The target is DNA helicase II from Polyangiaceae.

Target sequence: MLRYANGWDPLRDPAPPKPAETAAEQKERAWKEALAGRMDEKAAPYRTTARFAPGDLVDHTKFGRGLVRRVDGAKIEVIFKDGARLLAHAMPG

Starting minibinder sequence: SSAAAFDFNFDGDWDVAATADAMIDEAKSPRDFVRRLRRFLSRRSLRRFTRLLREESPAKFEQFKRLWIEGEGLTSDAEFERALAQ

This is the structural model for those sequences.
Amino acid sequence: MLRYANGWDPLRDPAPPKPAETAAEQKERAWKEALAGRMDEKAAPYRTTARFAPGDLVDHTKFGRGLVRRVDGAKIEVIFKDGARLLAHAMPG
Amino acid sequence: SSAAAFDFNFDGDWDVAATADAMIDEAKSPRDFVRRLRRFLSRRSLRRFTRLLREESPAKFEQFKRLWIEGEGLTSDAEFERALAQ
């Protein structure tokens, strides 16, 4: 199994394990998957008084574009590039 | 259909700092800020919201508090704390 000191032989040695995906990379991958095929769609600006539904695209001034994954009463779960966030929506104006 | 009462889920997953930030950014004035909060949160929910905000983001809590103090016409942080305790 020891084949060489100065080089890797992928035909005879097991591949080295892939580096573990970081938490940030996991979040970005989830975000890219959520937005797949929807990059050109219009997104609504996030406001606490706006009402959202699952599948809505949202543009947040601080977190960028996200996808509403879940709605639970006055709470929405939005998938952003840097992670999912639970935000308020449908607040009385 | 009744007016929605916002009742926070306190399981620790809320982004209270982001919610506070949005309320601050959307307000037209300190008085408008307080008006919106009173329509959105009961006194009990406001107390829990501010406790969680203080724990999660002390800087955002101070910004939130300053706007509340100004919007309510309070003169001190002690008055703010008393208002929340009641």
């Amino acid at each position: 199994m020891l084949r060489y000191a100065n080089g890797w032989d992928p035909l005879r040695d097991p591949a080295p394990p892939k580096p573990a995906e970081t938490a940030a990379e996991q979040k970005e991958r989830a975000w890219k998957e959520a937005l797949a095929g929807r990059m050109d769609e219009k997104a609504a600006p996030y406001r606490t008084t706006a009402r959202f539904a699952p599948g809505d695209l949202v543009d947040h001034t601080k977190f960028g574009r996200g996808l509403v994954r879940r709605v639970d009463g006055a709470k929405i779960e939005v998938i952003f590039k840097d992670g999912a966030r639970l935000l308020a929506h449908a607040m009385p104006g | 259909s009744s007016a929605a009462a916002f009742d926070f889920n306190f399981d620790g997953d809320w982004d209270v700092a982001a919610t506070a930030d949005a309320m601050i950014d959307e307000a037209k004035s300190p008085r408008d800020f307080v008006r919106r909060l009173r329509r959105f949160l009961s006194r009990r929910s406001l107390r829990r919201f501010t406790r969680l905000l203080r724990e999660e983001s002390p800087a955002k809590f101070e910004q939130f508090k300053r706007l509340w103090i100004e919007g309510e016409g309070l003169t001190s942080d002690a008055e703010f704390e008393r208002a929340l305790a009641q």

All structures and shifts in binding described here are computed predictions, and none has been checked by experiment.

The first design changes the binder's Ala4 to Leu, Asp15 to Ala and Ala18 to Arg. Ala4 has no consistent partner, loop residue Asp15 forms a salt bridge with target Arg85 and a backbone hydrogen bond with target Leu86, and Ala18 in helix 1 rests on target Phe63. Together the changes are predicted to diminish binding greatly, and no reliable complex emerges. Removing an acid while adding arginine near target Arg85 may turn attraction into repulsion. The starting sequence remains the working design.

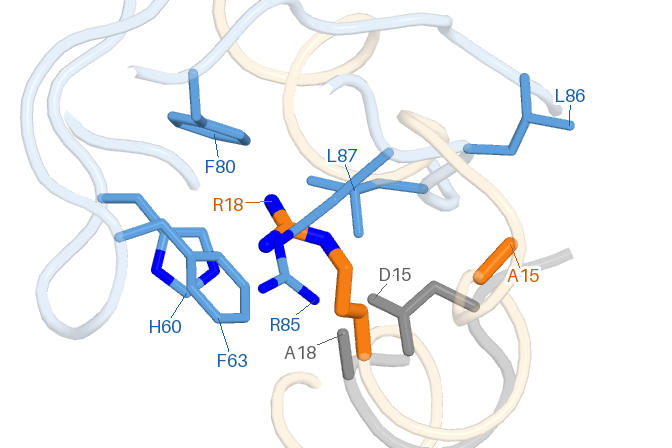
Ala18 to Arg and Asp15 to Ala on the earlier pose, with old side chains gray, new ones orange and target residues, including Phe63 and Arg85, blue. In every panel, a dashed line is a polar contact in that particular model; the text counts only contacts that most of the models share.

The next design changes Glu26 to Asp in helix 1. The glutamate lies against target Arg47 and Thr48 and hydrogen bonds to both the backbone and side chain of that threonine. A much weaker binder is expected. Its placement is uncertain, but since the charge is preserved, the shorter side chain is the likely cause.

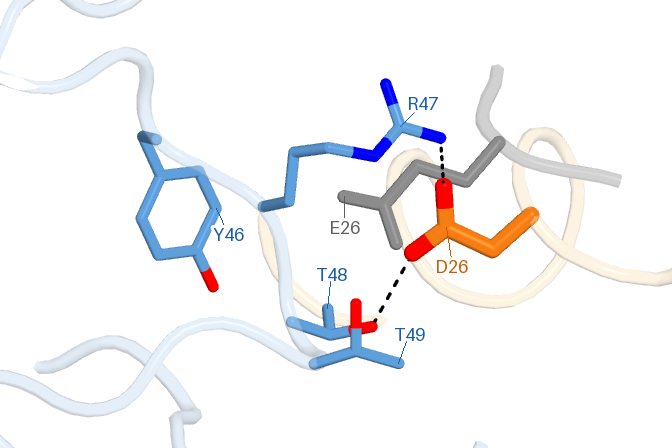
Glu26 to Asp beside target Arg47 and Thr48.

Changing Glu26 to Asn replaces the same partner of target Arg47 and Thr48. This is predicted to diminish binding sharply, with no dependable binding mode. Asparagine can form hydrogen bonds, but it has neither glutamate's length nor its charge, so polarity alone seems insufficient here.

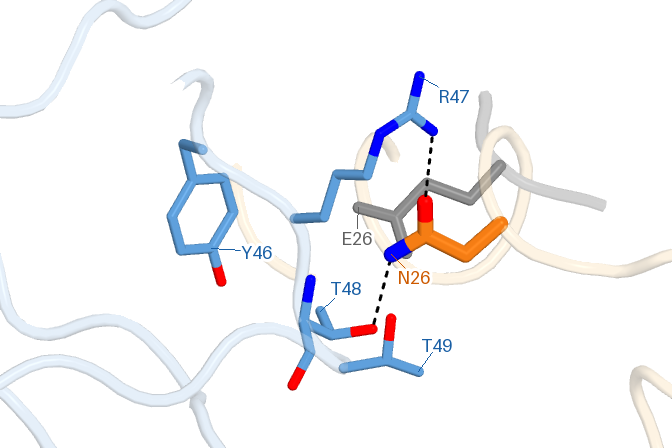
Glu26 to Asn near target Tyr46, Arg47 and Thr48.

Asp13 to Met changes a binder loop residue that only grazes target Leu86. The design is expected to be a weaker binder, and it cannot be placed with confidence. So light a contact does not explain the result, though the acid may help shape the loop or complement nearby positive charge.

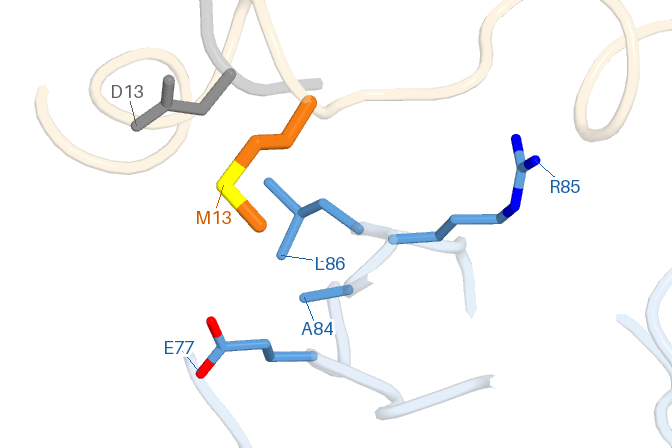
Asp13 to Met near target Glu77, Arg85 and Leu86.

Ser2 to Ala comes paired with Ala22 to Ser. Ser2 makes no lasting contact, while Ala22 in helix 1 brushes target Tyr46 and Thr48. The pair is predicted to boost binding, and both changes enter the working design. Ala2 stays free of the target, and Ser22 adds a light touch on target His60. A small hydroxyl may suit these polar neighbors, although neither change is tested alone.

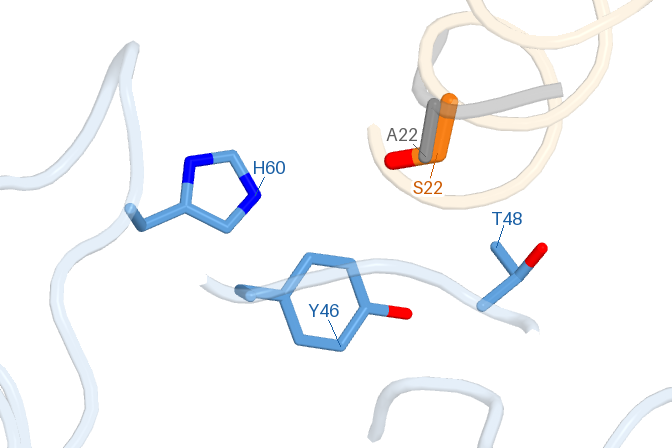
Ala22 to Ser among target Tyr46, Thr48 and His60.

Another design combines Phe6 to Met with Arg36 to Leu. In the working design, loop residue Phe6 rests on target Pro92, and Arg36 in helix 2 meets target Gly93. Binding is predicted to diminish greatly. With no trustworthy pose to inspect, one can only suggest that losing both the ring and the long basic side chain loosens the hold on the target's C-terminal end.

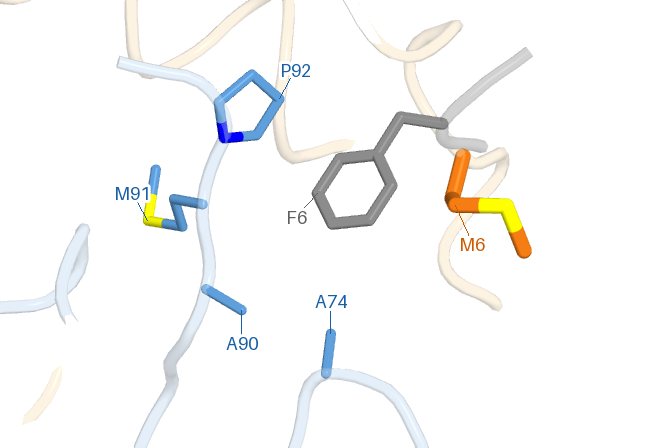
Phe6 to Met near target Ala74, Met91 and Pro92.

Phe6 to Tyr and Asp15 to Arg alter the ring on target Pro92 and the acid that pairs with target Arg85 and bonds to the Leu86 backbone. The expected result is a far weaker binder, whose position is unresolved. Placing one arginine opposite another plausibly causes repulsion, but the tyrosine may also contribute.

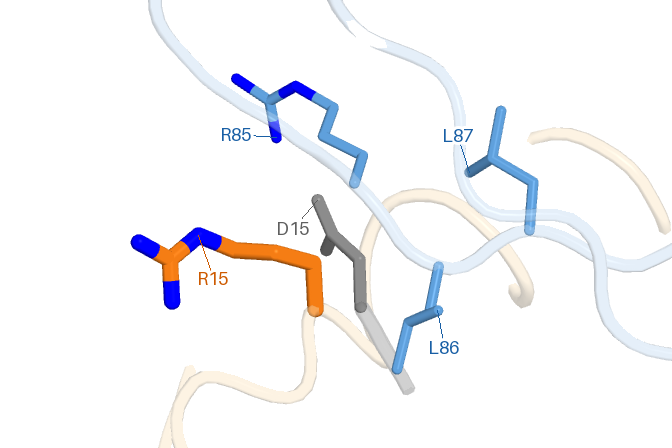
Asp15 to Arg, overlaid on the earlier pose, beside target Arg85, Leu86 and Leu87.

The following design changes Phe8 to Val, Gly12 to Ala and Phe33 to Leu. Loop residue Phe8 sits against target Ala74, whereas Gly12 in the loop and Phe33 in helix 2 have no regular target partners. A stronger binder is expected, and all three changes join the working design. Val8 only skims target Ala74, and the other two remain out of contact. Binder Arg39 and Phe40 also lose their packing against target Pro92 and Ala88, respectively. These contacts do not explain the gain, which might arise within the binder's own fold.

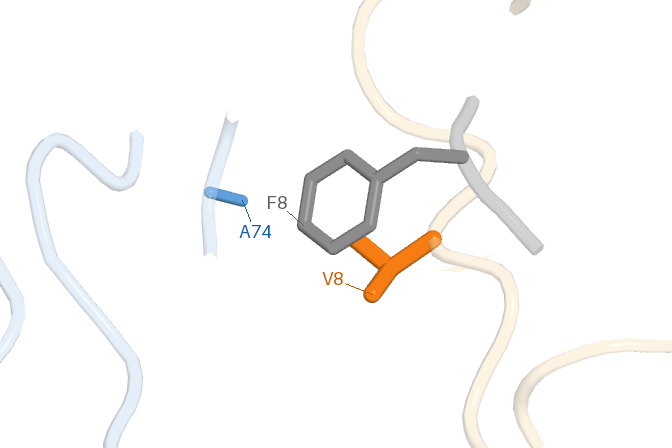
Phe8 to Val next to target Ala74.

Asp13 to Val is tried with Ser22 to Val. By now Asp13 forms a salt bridge with target Lys75 and leans on target Leu86, while Ser22 lightly touches target Tyr46, Thr48 and His60. The changes are predicted to diminish binding substantially, leaving no clear docking arrangement. Valine cannot keep the salt bridge at position 13, and its branched shape may crowd position 22.

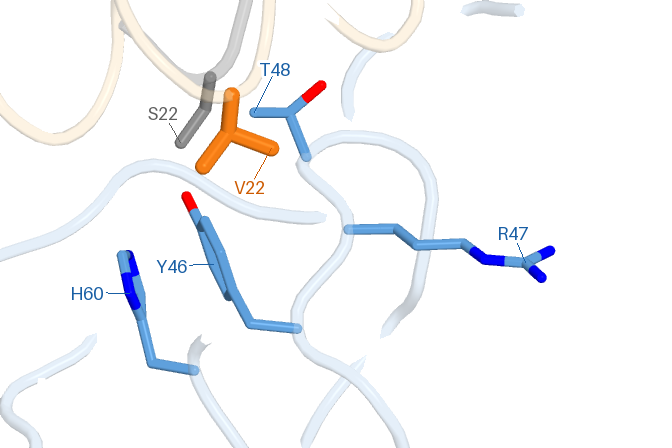
Ser22 to Val among target Tyr46, Thr48 and His60.

Asp11 to Asn changes another binder loop acid that forms a salt bridge with target Lys75. This design is expected to be a weaker binder. Asn11 keeps no stable contact with the target. Because the two side chains are nearly the same size, the comparison points to the negative charge as the useful feature.

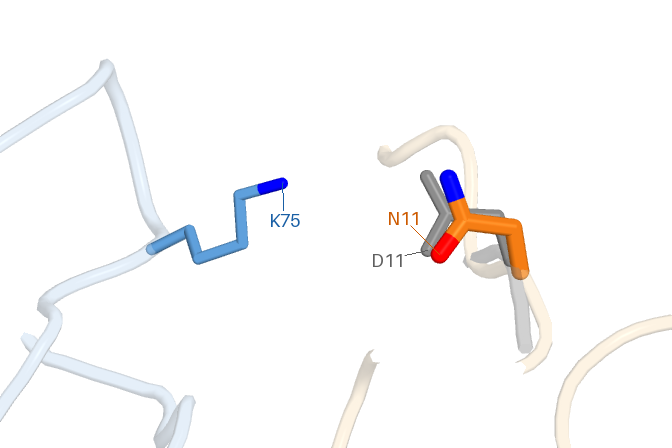
Asp11 to Asn beside target Lys75.

Phe6 to Asn and Ala18 to Leu replace the binder residues resting on target Pro92 and Phe63, respectively. They are predicted to diminish binding markedly. Asn6 disengages, and although Leu18 reaches both Phe63 and Leu87 of the target, binder Trp14 loses its own contact with Leu87. The larger leucine may displace the tryptophan, and the missing ring at position 6 may add to the cost.

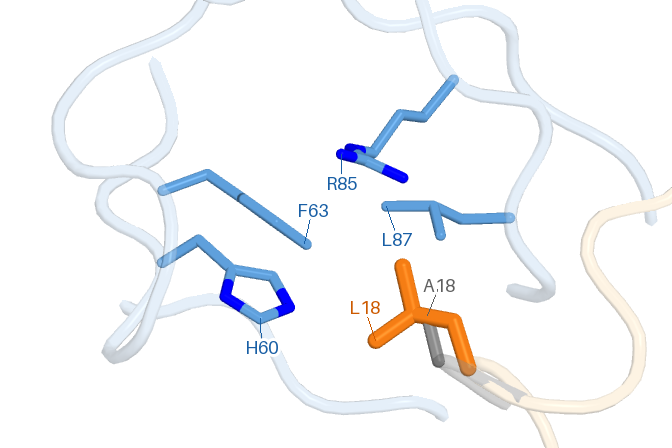
Ala18 to Leu near target Phe63 and Leu87.

Within helix 1, Met23 to Ile is combined with Glu26 to Asp. Met23 lies against target Met91, and Glu26 engages target Arg47 and Thr48. A much weaker binder is expected. Ile23 still meets Met91, and Asp26 keeps the hydrogen bonds to Thr48 but no longer nestles against it. At target Pro92, binder Arg39 gains contact while Phe6 loses it. Along with the earlier changes at position 26, this suggests that glutamate's length gives a fit that hydrogen bonds alone do not secure.

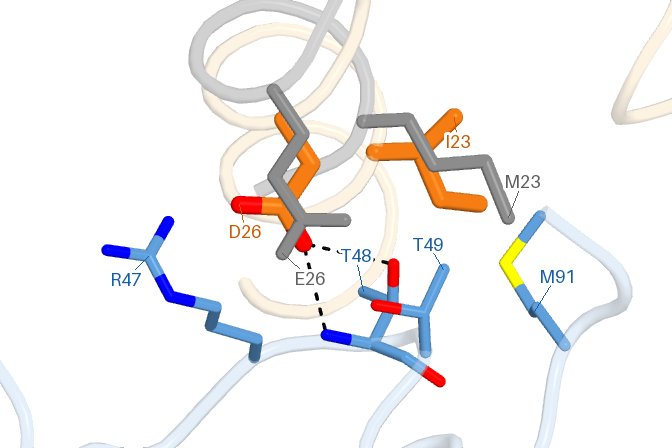
Glu26 to Asp and Met23 to Ile with target Arg47, Thr48 and Met91.

Asp11 to Lys reverses the charge of a loop residue paired with target Lys75. Binding is predicted to diminish steeply. Lys11 hardly meets that lysine, and the binder shifts, bringing its Phe10 against target Arg70, Val71 and Asp72. Meanwhile binder Phe6, Asp13 and Trp14 lose their packing against target Pro92, Leu86 and Leu87, respectively. Repulsion between the lysines would explain why this change costs more than neutral asparagine.

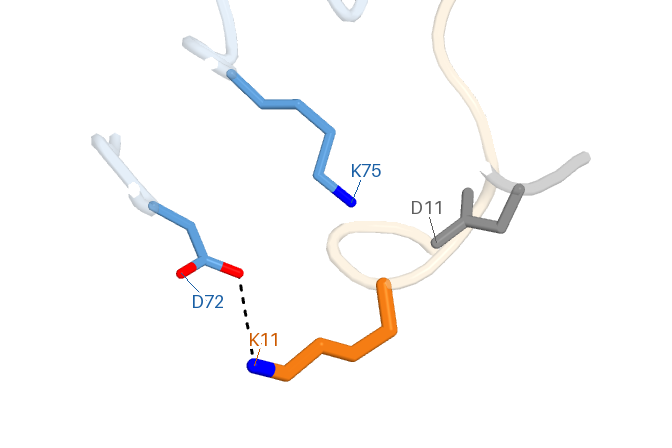
Asp11 to Lys near target Asp72 and Lys75, with the earlier binder overlaid on the new pose.

The next changes are Asp21 to Pro, Arg39 to Lys and Phe40 to Leu. Asp21 in helix 1 forms a salt bridge with target Lys62. In helix 2, Arg39 hydrogen bonds to the backbone of target Gly93, and Phe40 covers target Met91 and Pro92. The design is expected to be a far weaker binder, and no convincing complex is found. Proline removes a charge and may distort the helix, though its effect cannot be separated from the others.

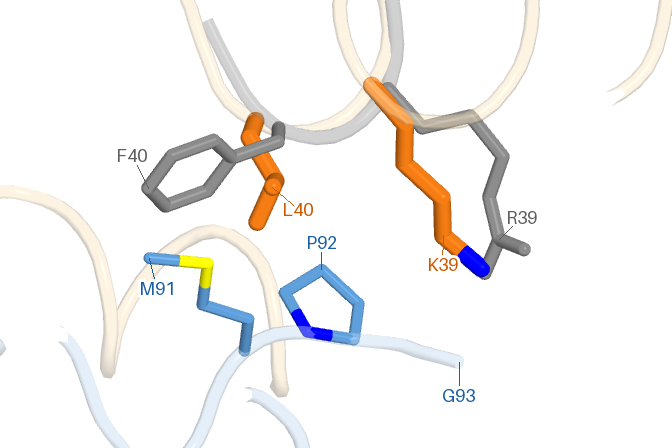
Phe40 to Leu and Arg39 to Lys, overlaid on the earlier pose, by target Met91, Pro92 and Gly93.

Arg36 to Gln accompanies Phe40 to Met. Arg36 now only brushes target Thr49 and Gly93, while Phe40 lies on target Met91 and Pro92. Predicted binding is essentially unchanged, so the working design is kept. Gln36 has no persistent contact, Met40 preserves the ring's partners, and binder Phe6 and Leu41 gain contact with target Met91. A flexible hydrophobic side chain can apparently stand in at position 40.

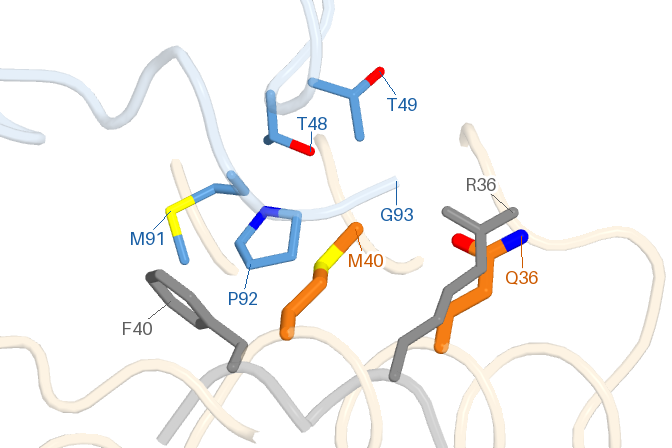
Phe40 to Met and Arg36 to Gln near target Thr49, Met91, Pro92 and Gly93.

A further design changes Phe6 to Ile, Arg35 to Tyr and Arg39 to Asn. Phe6 rests on target Pro92, Arg35 grazes target Gly93, and Arg39 bonds to that glycine's backbone. Binding is expected to stay about level, and the changes are not carried forward. Ile6 sits against target Met91 and Pro92, while Tyr35 and Asn39 find no regular partners. Position 6 therefore seems not to require a ring, and the Gly93 contacts may be dispensable, unless gains and losses cancel.

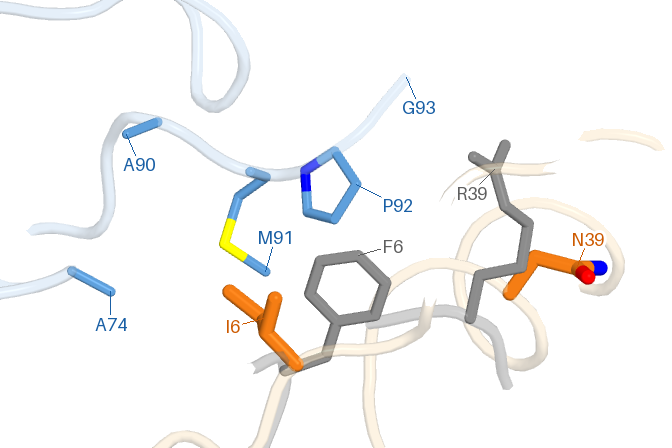
Phe6 to Ile and Arg39 to Asn with target Met91, Pro92 and Gly93.

Phe6 to Leu, Asp13 to Leu and Trp14 to Ser all fall in the binder's N-terminal loop. On the target, Pro92 meets Phe6, Lys75 and Leu86 meet Asp13, and Ala74, Lys75, Leu87 and Ala88 support Trp14. The combination is predicted to diminish binding severely, and the binder has no well-defined placement. Serine cannot cover the surface that tryptophan does, and losing the Asp13 salt bridge probably compounds the problem.

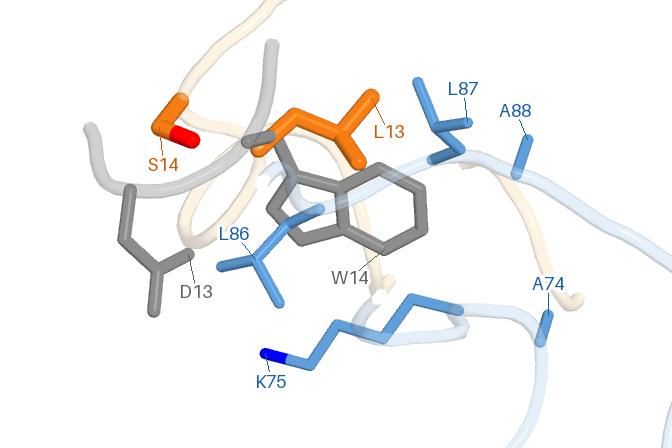
Trp14 to Ser and Asp13 to Leu near target Lys75, Leu86, Leu87 and Ala88.

Phe6 to Ala and Trp14 to Val put smaller hydrophobic residues in place of the rings on target Pro92 and on the target patch around Lys75 and Leu87. A considerably weaker binder is expected. Ala6 loses contact, Val14 reaches only target Lys75 and Leu86, and binder Asp13 no longer leans on Leu86. A new backbone hydrogen bond from binder Asn9 to target Lys75 seems unable to make up for the lost hydrophobic bulk.

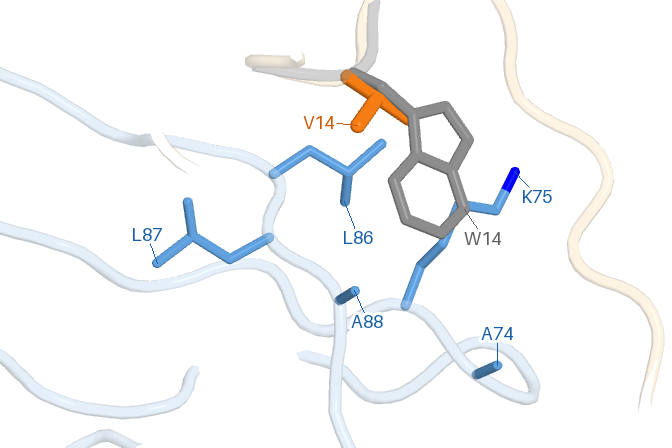
Trp14 to Val among target Ala74, Lys75, Leu86 and Leu87.

Thr19 to Ile changes a helix 1 residue that just reaches target Ala88. It is predicted to boost binding and becomes part of the working design. Ile19 settles against both Leu87 and Ala88 of the target. Exchanging a hydroxyl for a larger hydrocarbon group likely fills space over this nonpolar stretch of strand.

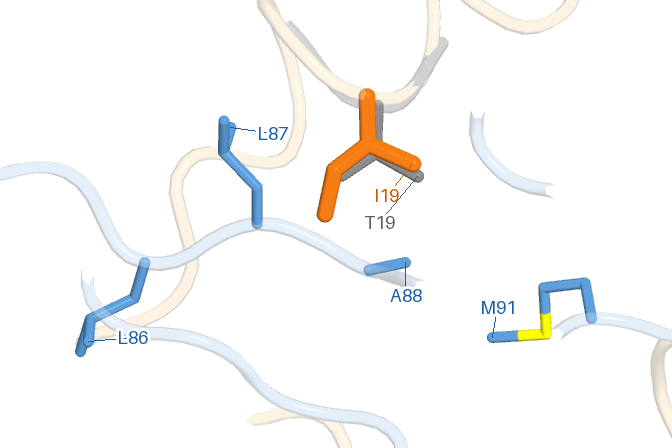
Thr19 to Ile beside target Leu87 and Ala88.

The best design overall carries Ser2 to Ala, Phe8 to Val, Gly12 to Ala, Thr19 to Ile, Ala22 to Ser and Phe33 to Leu. It is expected to be a much stronger binder than the starting design, and its interface is modelled with confidence.

Final sequence: SAAAAFDVNFDADWDVAAIADSMIDEAKSPRDLVRRLRRFLSRRSLRRFTRLLREESPAKFEQFKRLWIEGEGLTSDAEFERALAQ

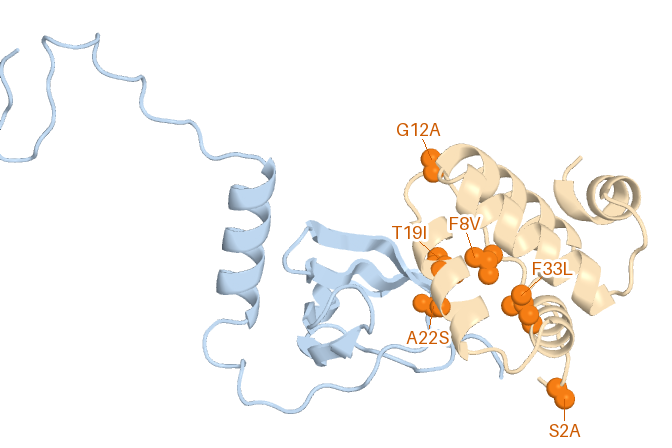
The final complex, with the target pale blue, the binder pale orange and side chains that differ from the start as orange spheres.

For this target, the predictions favor hydrophobic cover over Leu87 and Ala88, supplied by the binder's broad Trp14 and branched Ile19, with a small Ala18 against target Phe63. They also favor sizeable nonpolar side chains at binder positions 6 and 40, by target Met91 and Pro92. Phenylalanine serves at both, and Ile6 and Met40 each appear tolerated in the combinations tried.

Around this core, the predictions favor acids facing the target's basic residues: binder Asp11 and Asp13 at Lys75, Asp15 at Arg85, Asp21 at Lys62, and the full length of Glu26 at Arg47 and Thr48. Single changes support positions 11, 13 and 26, while the case for 15 and 21 rests on contacts and combined changes. They argue against shortening Glu26 or removing or reversing these charges and, less directly, against shrinking Trp14, adding bulk at 18 or 22, or placing proline in helix 1.